# Fitting a helical minibinder to a probable endonuclease V

The starting design is a 73-residue minibinder that lays three of its helices against a probable endonuclease V from Bacillota. All structures and binding outcomes here are computational predictions, and none has been measured.

Target sequence: MLVAGVVILDANSLQVVESVVIQDTVEFPYIPGLFSFRELPPLVRAFKELKTTPQLVVCDGQGIAHPRRFGLASHLGVLFDIPTIGCGKTRLLGEYKEPAHQRGAYSPLIDQGEIIGGVLRTQPNIKPIFVSIGHGISLPTACTWITKLSPKYRLPETTRQADQLVNKVSAELNRSR

Starting binder: MDDYFDILLYAFVFEVLSASGLSRREKARVYKEFLREMRRARTRREKLRIAERYYRRYGIPEQRRLFRWLRRQ

Folding the sequences together gives this model.
């Protein structure tokens, strides 16, 4: 069973405007070597059900900070022609210098001489997060947005609310039988 | 269902381009070209032929078994 959740927040209030959950009760056959193949279909269905048009998407997945420079955030951005940012707690690859401790500081994440993302301090003196562009946005702008979306916690509210939605639905499915 | 089959092809060609030697900008441009062709296609067979062209041009031999599986869907 796969559960995919999409939430739309108002960028100023950070309140949920719309949410969509897709429960995929029919599993795709396992196909060696195509891990992303299973993640995409429920996300696409969730996006197609949205009544509000998002202006920016924050993905819990990598953008160009990826061995292939073409991660899930990049895929969704090109597919829907929407600006996307990949954001997460862990680094997939690349090297960096620790960013300054103040909120909003970031250092470039570098792989093979290429800037592939930013290591962003969303909260003072708390472990930074890893930001990469997906599509249609510059890295400095992406870092500014993620900082704005992270007023209280290490992770941005987009990621937090989507995780909460998916976890809530998954827990309800487990308890309902 | 056609939407589900379309999504399988989107995911397959995405993986094909991801594993290719193209630069990231070229991957995005070529994927957009693929999506445009898919929008114009009317039948499952046409869509599969489109995906096959991208696989043959950019794919690797290891992906052949997966493509054969998709053809049977």

Binder helix 1 runs across a largely hydrophobic surface that includes target Phe37, Pro41, Val44, His75 and Leu79. Helix 2 covers target Arg68, Phe70 and Val78, while helix 4 rests on the loop around target Pro29 and Ile31. Each candidate makes substitutions in the parent, meaning the best binder so far, and is compared with it.

## Helices 1 and 2 around target His75 and Leu79

The first candidate combines Lys27→Glu, Ala28→Met and Leu35→Arg, and is expected to hurt binding. In the parent, Lys27 hydrogen-bonds to the backbone of target Arg68, and Leu35 lies against target Val78 and Leu79. A charge beside those nonpolar residues could be costly, but the candidate cannot be placed reliably enough to tell.

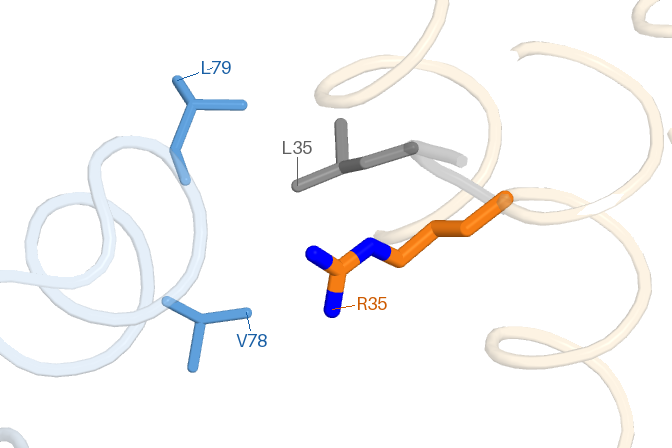
Leu35→Arg beside target Val78 and Leu79, with the old side chain gray, the new one orange and target residues blue. In every panel, a dashed line is a polar contact in that particular model; the description keeps to bonds found in a majority of the models.

Tyr10→Ala, Glu15→Leu, Lys27→Arg and Met38→Tyr together are predicted to be deleterious. Alanine removes the ring that meets target Leu79, but the binding geometry is again uncertain, so the cause stays open.

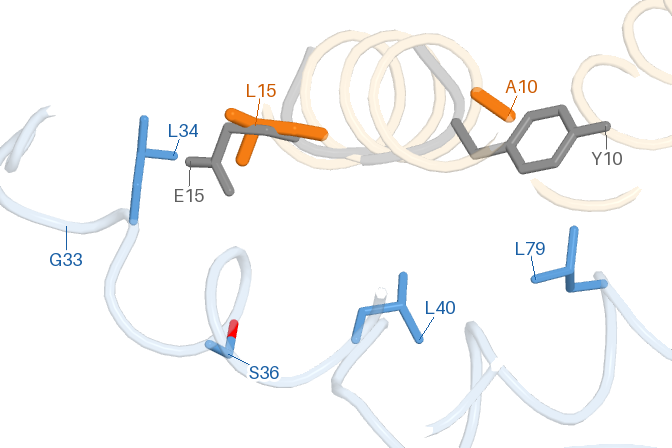
Glu15→Leu and Tyr10→Ala with target Leu34, Leu40 and Leu79.

Phe14→Gly, on its own, is predicted to be strongly beneficial. The phenylalanine lies against target Phe70 and His75, which glycine only grazes. Yet contacts appear nearby: the Tyr10 backbone hydrogen-bonds to target His75, Glu15 bonds to the backbone of target Phe35, and Ser18 reaches target Phe70. The ring probably keeps helix 1 from settling against the surface. This candidate becomes the parent.

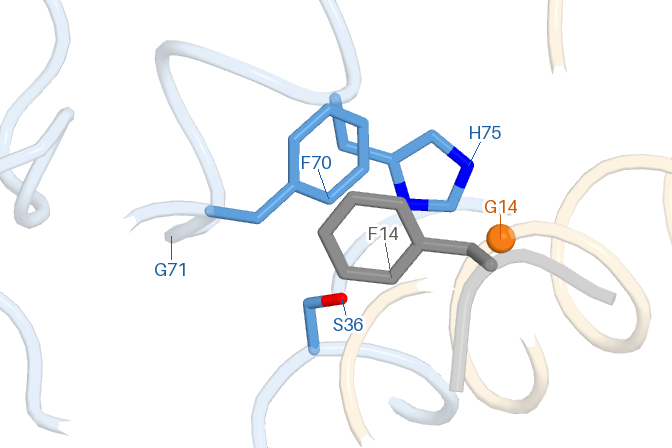
Phe14→Gly near target Phe70, Gly71 and His75.

With Leu8→Tyr, Tyr10→Trp and Trp69→Ile, the next candidate is expected to hurt considerably. Tyr8 adds contact with target Phe37 and Pro41, and Trp10 reaches target Val44 but lacks the backbone bond to His75. In helix 4, Ile69 keeps target Phe28 while letting go of Val26 and Pro29. Either the added bulk or the missing indole could be responsible.

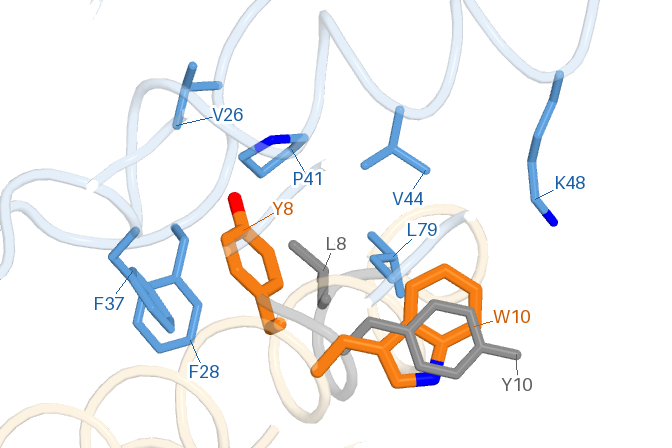
Leu8→Tyr and Tyr10→Trp among target Phe28, Phe37, Pro41, Val44 and Leu79.

## The target loops at Leu34 and Arg68

Ala19→Phe, Ala28→Val and Arg65→Glu as a set are expected to help. Where the alanines make only glancing contact, Phe19 now leans on target Arg68 and Val28 on target Val78. Ser18 also gains a hydrogen bond to that arginine, while Glu65 gives up Arg65's bond to the backbone of target Tyr30. Better filling of the interface edge is a plausible reason, though no substitution is isolated. All three are carried forward.

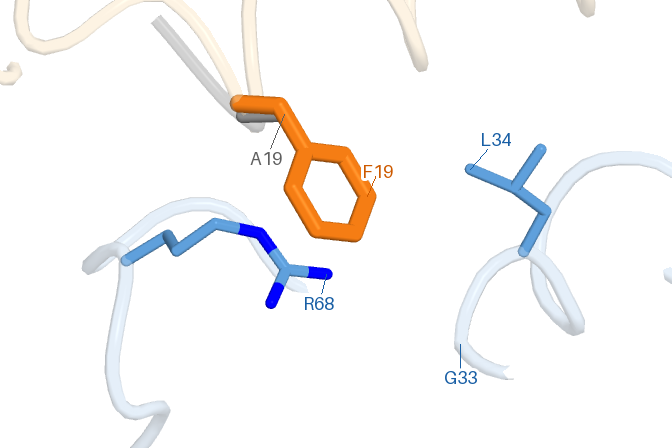
Ala19→Phe beside target Gly33, Leu34 and Arg68.

A candidate carrying Asp2→Thr, Arg24→Pro, Lys32→Arg and Gln63→Asp is predicted to be deleterious. Thr2 loses the salt bridge to target Lys48, and Pro24 keeps target Arg69 but not Ile64. Arg32 trades contact with target Val78 for a salt bridge to Asp81 and a hydrogen bond to His135, apparently too little compensation.

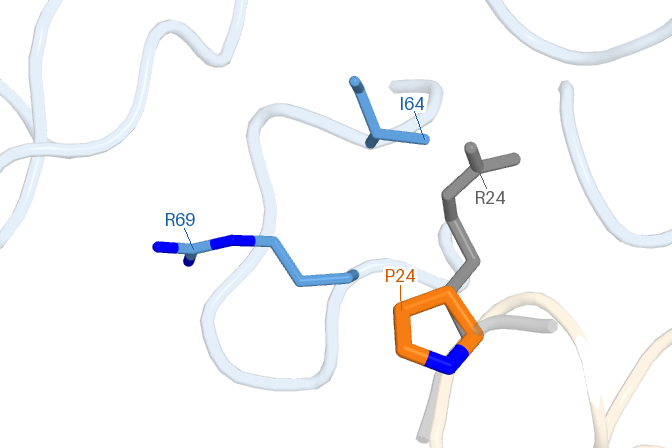
Arg24→Pro next to target Ile64 and Arg69.

Glu15→Leu alone is predicted to be neutral. Both side chains rest on target Leu34, so removing the charge seems to matter little here, and the parent keeps its glutamate.

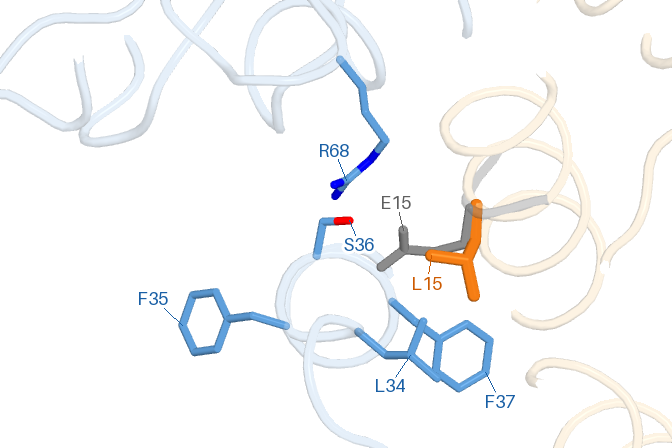
Glu15→Leu with target Leu34, Phe35 and Phe37.

## Helix 1 and its neighbors, from target Lys48 to Phe70

Glu15→Leu returns alongside Ala11→Pro, Tyr55→Leu and Gln63→Ala, a combination predicted to be beneficial. Pro11 sits against target Phe37 and Leu40, and its backbone takes over from Tyr10 in hydrogen-bonding to target His75. Leu15 now reaches target Phe37, and Met1 settles onto target Val44 and Lys48. Leu55 has no consistent target contact, and Ala63 only brushes target Leu34.

Since Leu15 alone is neutral, the gain probably needs at least one of its companions, perhaps proline reseating the helix. This becomes the parent, with all four substitutions.

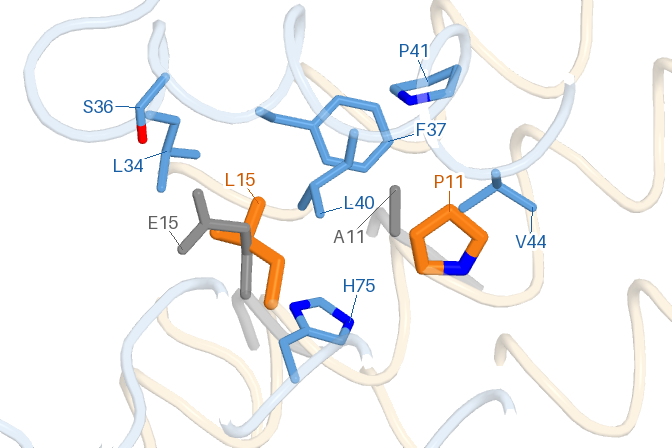
Ala11→Pro and Glu15→Leu among target Leu34, Phe37, Leu40 and His75.

Tyr4→Gln is expected to make little difference. It exchanges a nonpolar contact with target Val26 for a hydrogen bond to target Arg45, apparently an even trade, and Tyr4 stays.

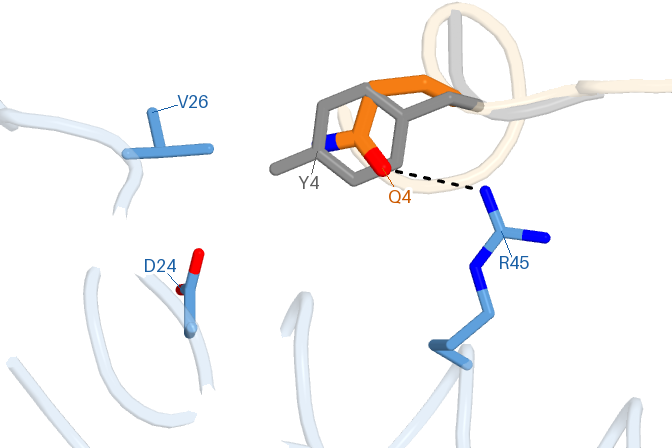
Tyr4→Gln near target Asp24, Val26 and Arg45.

Together, Gly14→Leu, Arg24→Lys and Leu66→Trp are expected to hurt badly. Leu14 touches target Phe70, His75, Val78 and Leu79, and Trp66 adds target Phe28 and Arg38. Lys24 moves from target Ile64 and Arg69 to Phe70 and His135. Meanwhile Tyr10 loses target Leu79 and Pro11 loses target Phe37. As with Phe14, bulk at this position may displace helix 1, although the other changes could contribute.

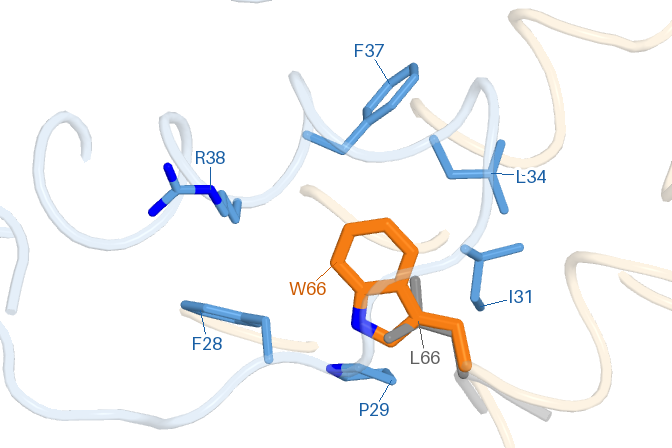
Leu66→Trp among target Phe28, Pro29, Ile31, Phe37 and Arg38.

For Tyr10→His, Ser18→Arg, Glu62→Arg and Ala63→Glu, the predicted effect is strongly deleterious. His10 scarcely reaches target Leu79. Arg18 replaces serine's hydrogen bonds to target Arg68 with one to the Phe70 backbone, and brings its positive charge close to that arginine. Arg62 gains a bond to the backbone of target Pro32, but Met1 comes away from target Val44 and Lys48. The blame cannot be assigned to one substitution.

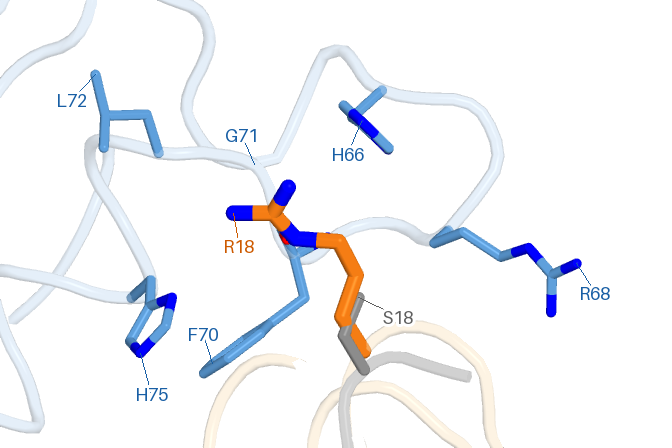
Ser18→Arg beside target Arg68, Phe70 and Gly71.

## The target helices at Val44 and Leu79

Leu35→Val by itself is expected to hurt substantially. The shorter side chain hardly reaches target Leu79, and helix 1 is affected too: Ile7 loses target Val44, and Pro11 loses its bond to target His75. Leucine's reach seems to matter, and valine is also a poorer helix former.

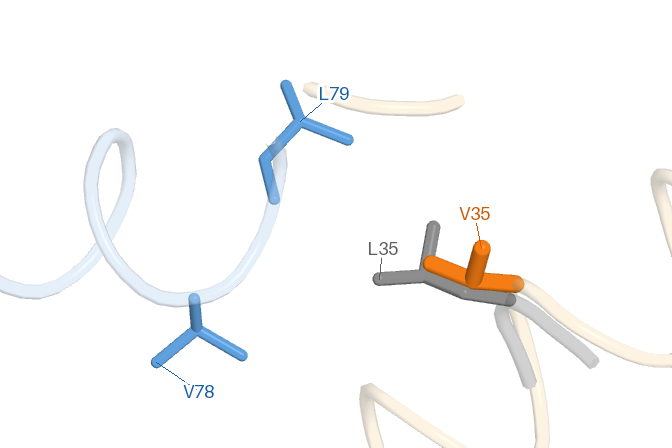
Leu35→Val opposite target Val78 and Leu79.

The set Ile7→Asp, Leu15→Gln, Phe19→Glu and Leu66→Val is predicted to be highly deleterious. Asp7 forms a salt bridge with target Lys48, and Glu19 forms one with target Arg68. However, Asp7 loses target Pro41, Gln15 loses target Leu34, and Val66 loses target Pro29 and Phe37. Exposed charge pairs probably cannot repay that much lost hydrophobic packing.

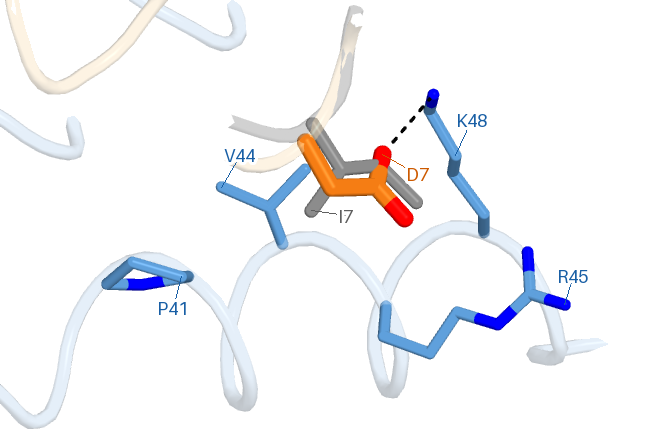
Ile7→Asp with target Pro41, Val44, Arg45 and Lys48.

Another single substitution, Leu35→Gln, is expected to hurt severely. Glutamine hydrogen-bonds to the backbone of target Leu79 in place of leucine's packing, while the bonds from Tyr31 to target His75 and from the Ser18 side chain to target Arg68 disappear. Taken with valine, this suggests the site needs both length and nonpolar character.

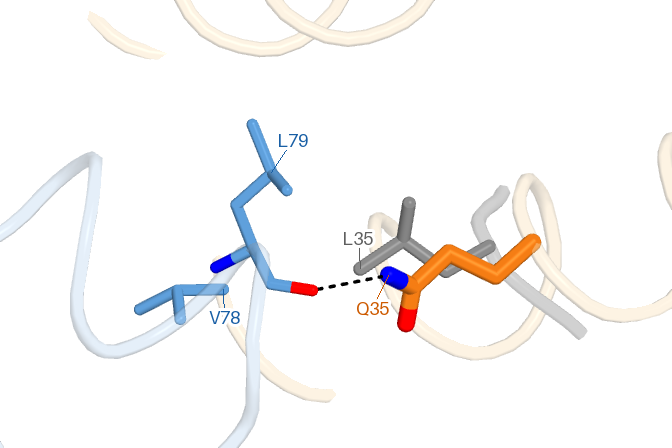
Leu35→Gln facing target Val78 and Leu79.

Combining Leu8→Val, Gly14→Val and Tyr31→Met is predicted to be strongly deleterious. Val8 trades target Pro41 for Phe37, and Val14 presses on target Leu79. Met31 retains target Val78 but lacks tyrosine's hydrogen bond to His75 and its contact with Leu79. Both that loss and renewed crowding at position 14 are plausible causes.

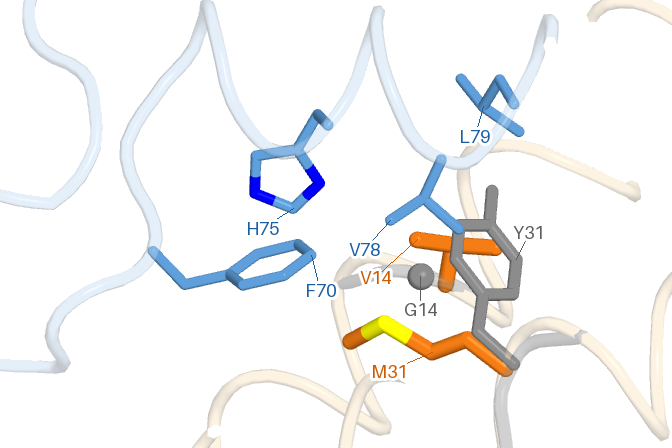
Tyr31→Met and Gly14→Val around target Phe70, His75, Val78 and Leu79.

## The rim around target Arg68

Lys27→Pro alone is expected to hurt a great deal. Proline still touches target Arg68 and Phe70, but cannot donate lysine's hydrogen bond to the Arg68 backbone, and it may distort helix 2. Ser18 and Pro11 also lose bonds to target Arg68 and His75, respectively, suggesting that the disturbance spreads.

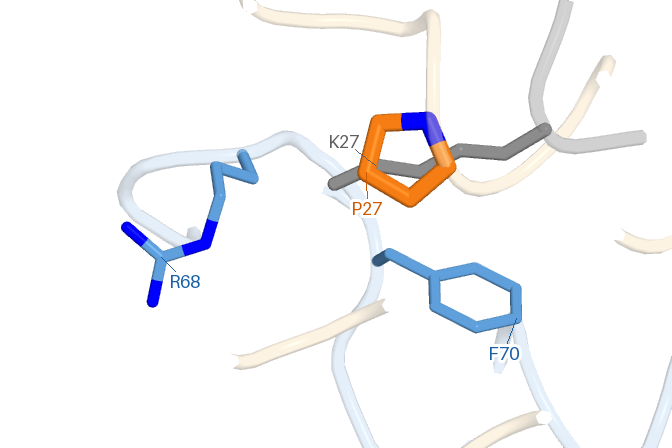
Lys27→Pro beside target Arg68 and Phe70.

Phe19→Trp is predicted to be neutral. The larger ring keeps target Leu34 and Arg68 and adds Gly33 without apparent benefit, so the parent is unchanged.

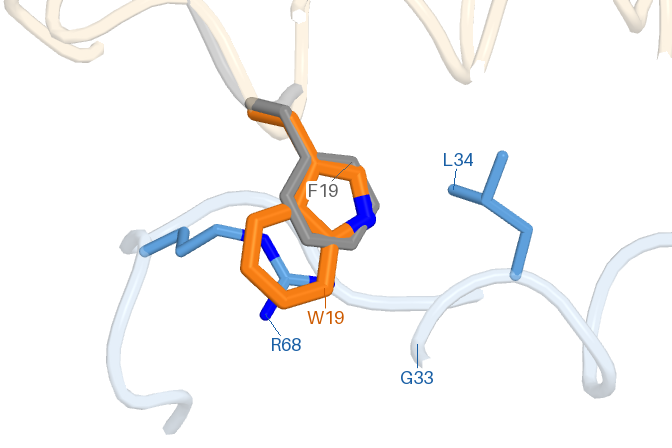
Phe19→Trp against target Gly33, Leu34 and Arg68.

Phe19→Leu is likewise expected to neither help nor hurt. Leucine gives up target Leu34 but keeps Arg68, suggesting that this position needs no aromatic ring. Phe19 stays.

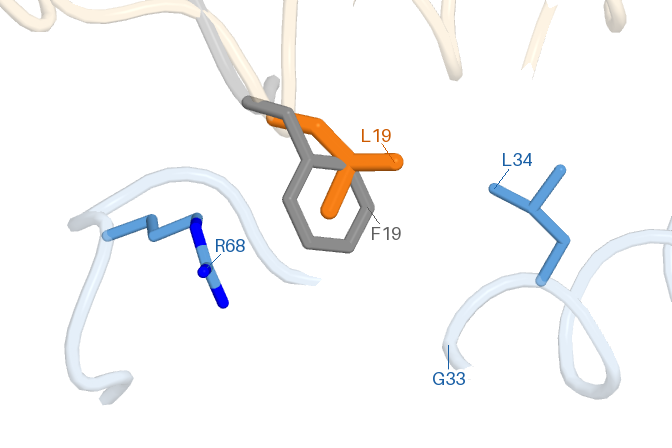
Phe19→Leu near target Gly33, Leu34 and Arg68.

## What the target wants from a binder

The best design carries Ala11→Pro, Phe14→Gly, Glu15→Leu, Ala19→Phe, Ala28→Val, Tyr55→Leu, Gln63→Ala and Arg65→Glu. It is predicted to bind far better than the starting design, with a confidently modelled interface.

Final binder: MDDYFDILLYPFVGLVLSFSGLSRREKVRVYKEFLREMRRARTRREKLRIAERYLRRYGIPEARELFRWLRRQ

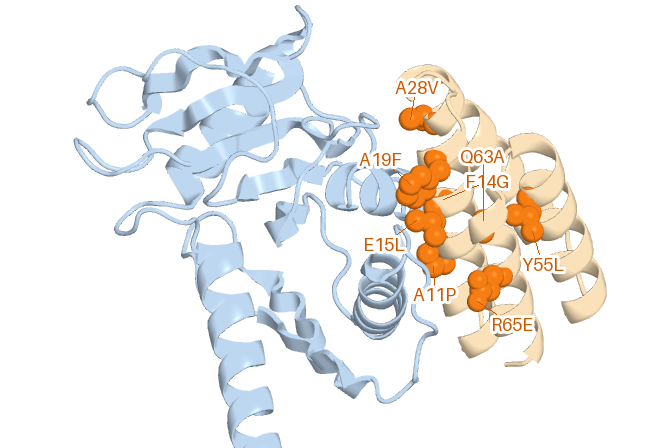
The whole final complex, with the target pale blue, the binder pale orange and side chains that differ from the start as orange spheres.

The predictions favor a close-lying helix 1, with glycine at binder position 14 opposite target Phe70 and His75. They also favor leucine at position 35 against target Leu79, and lysine at position 27, where it bonds to the backbone of target Arg68. Single substitutions support each of these choices.

Evidence from combined substitutions is less direct. It favors hydrophobic binder residues Ile7, Leu8 and Pro11 over target Phe37, Pro41 and Val44, with Tyr10 on target Leu79 and Leu66 and Trp69 on the target's Pro29 loop. Binder Ser18 and Tyr31 supply hydrogen bonds to target Arg68 and His75. The edges appear more forgiving: position 4 accepts tyrosine or glutamine, position 15 glutamate or leucine, and position 19 phenylalanine, tryptophan or leucine.

The predictions argue against bulk at position 14, a shorter or polar side chain at 35, proline at 27, and giving up hydrophobic packing for salt bridges. On this surface, an added contact seems worthwhile only if the neighboring residues can stay seated.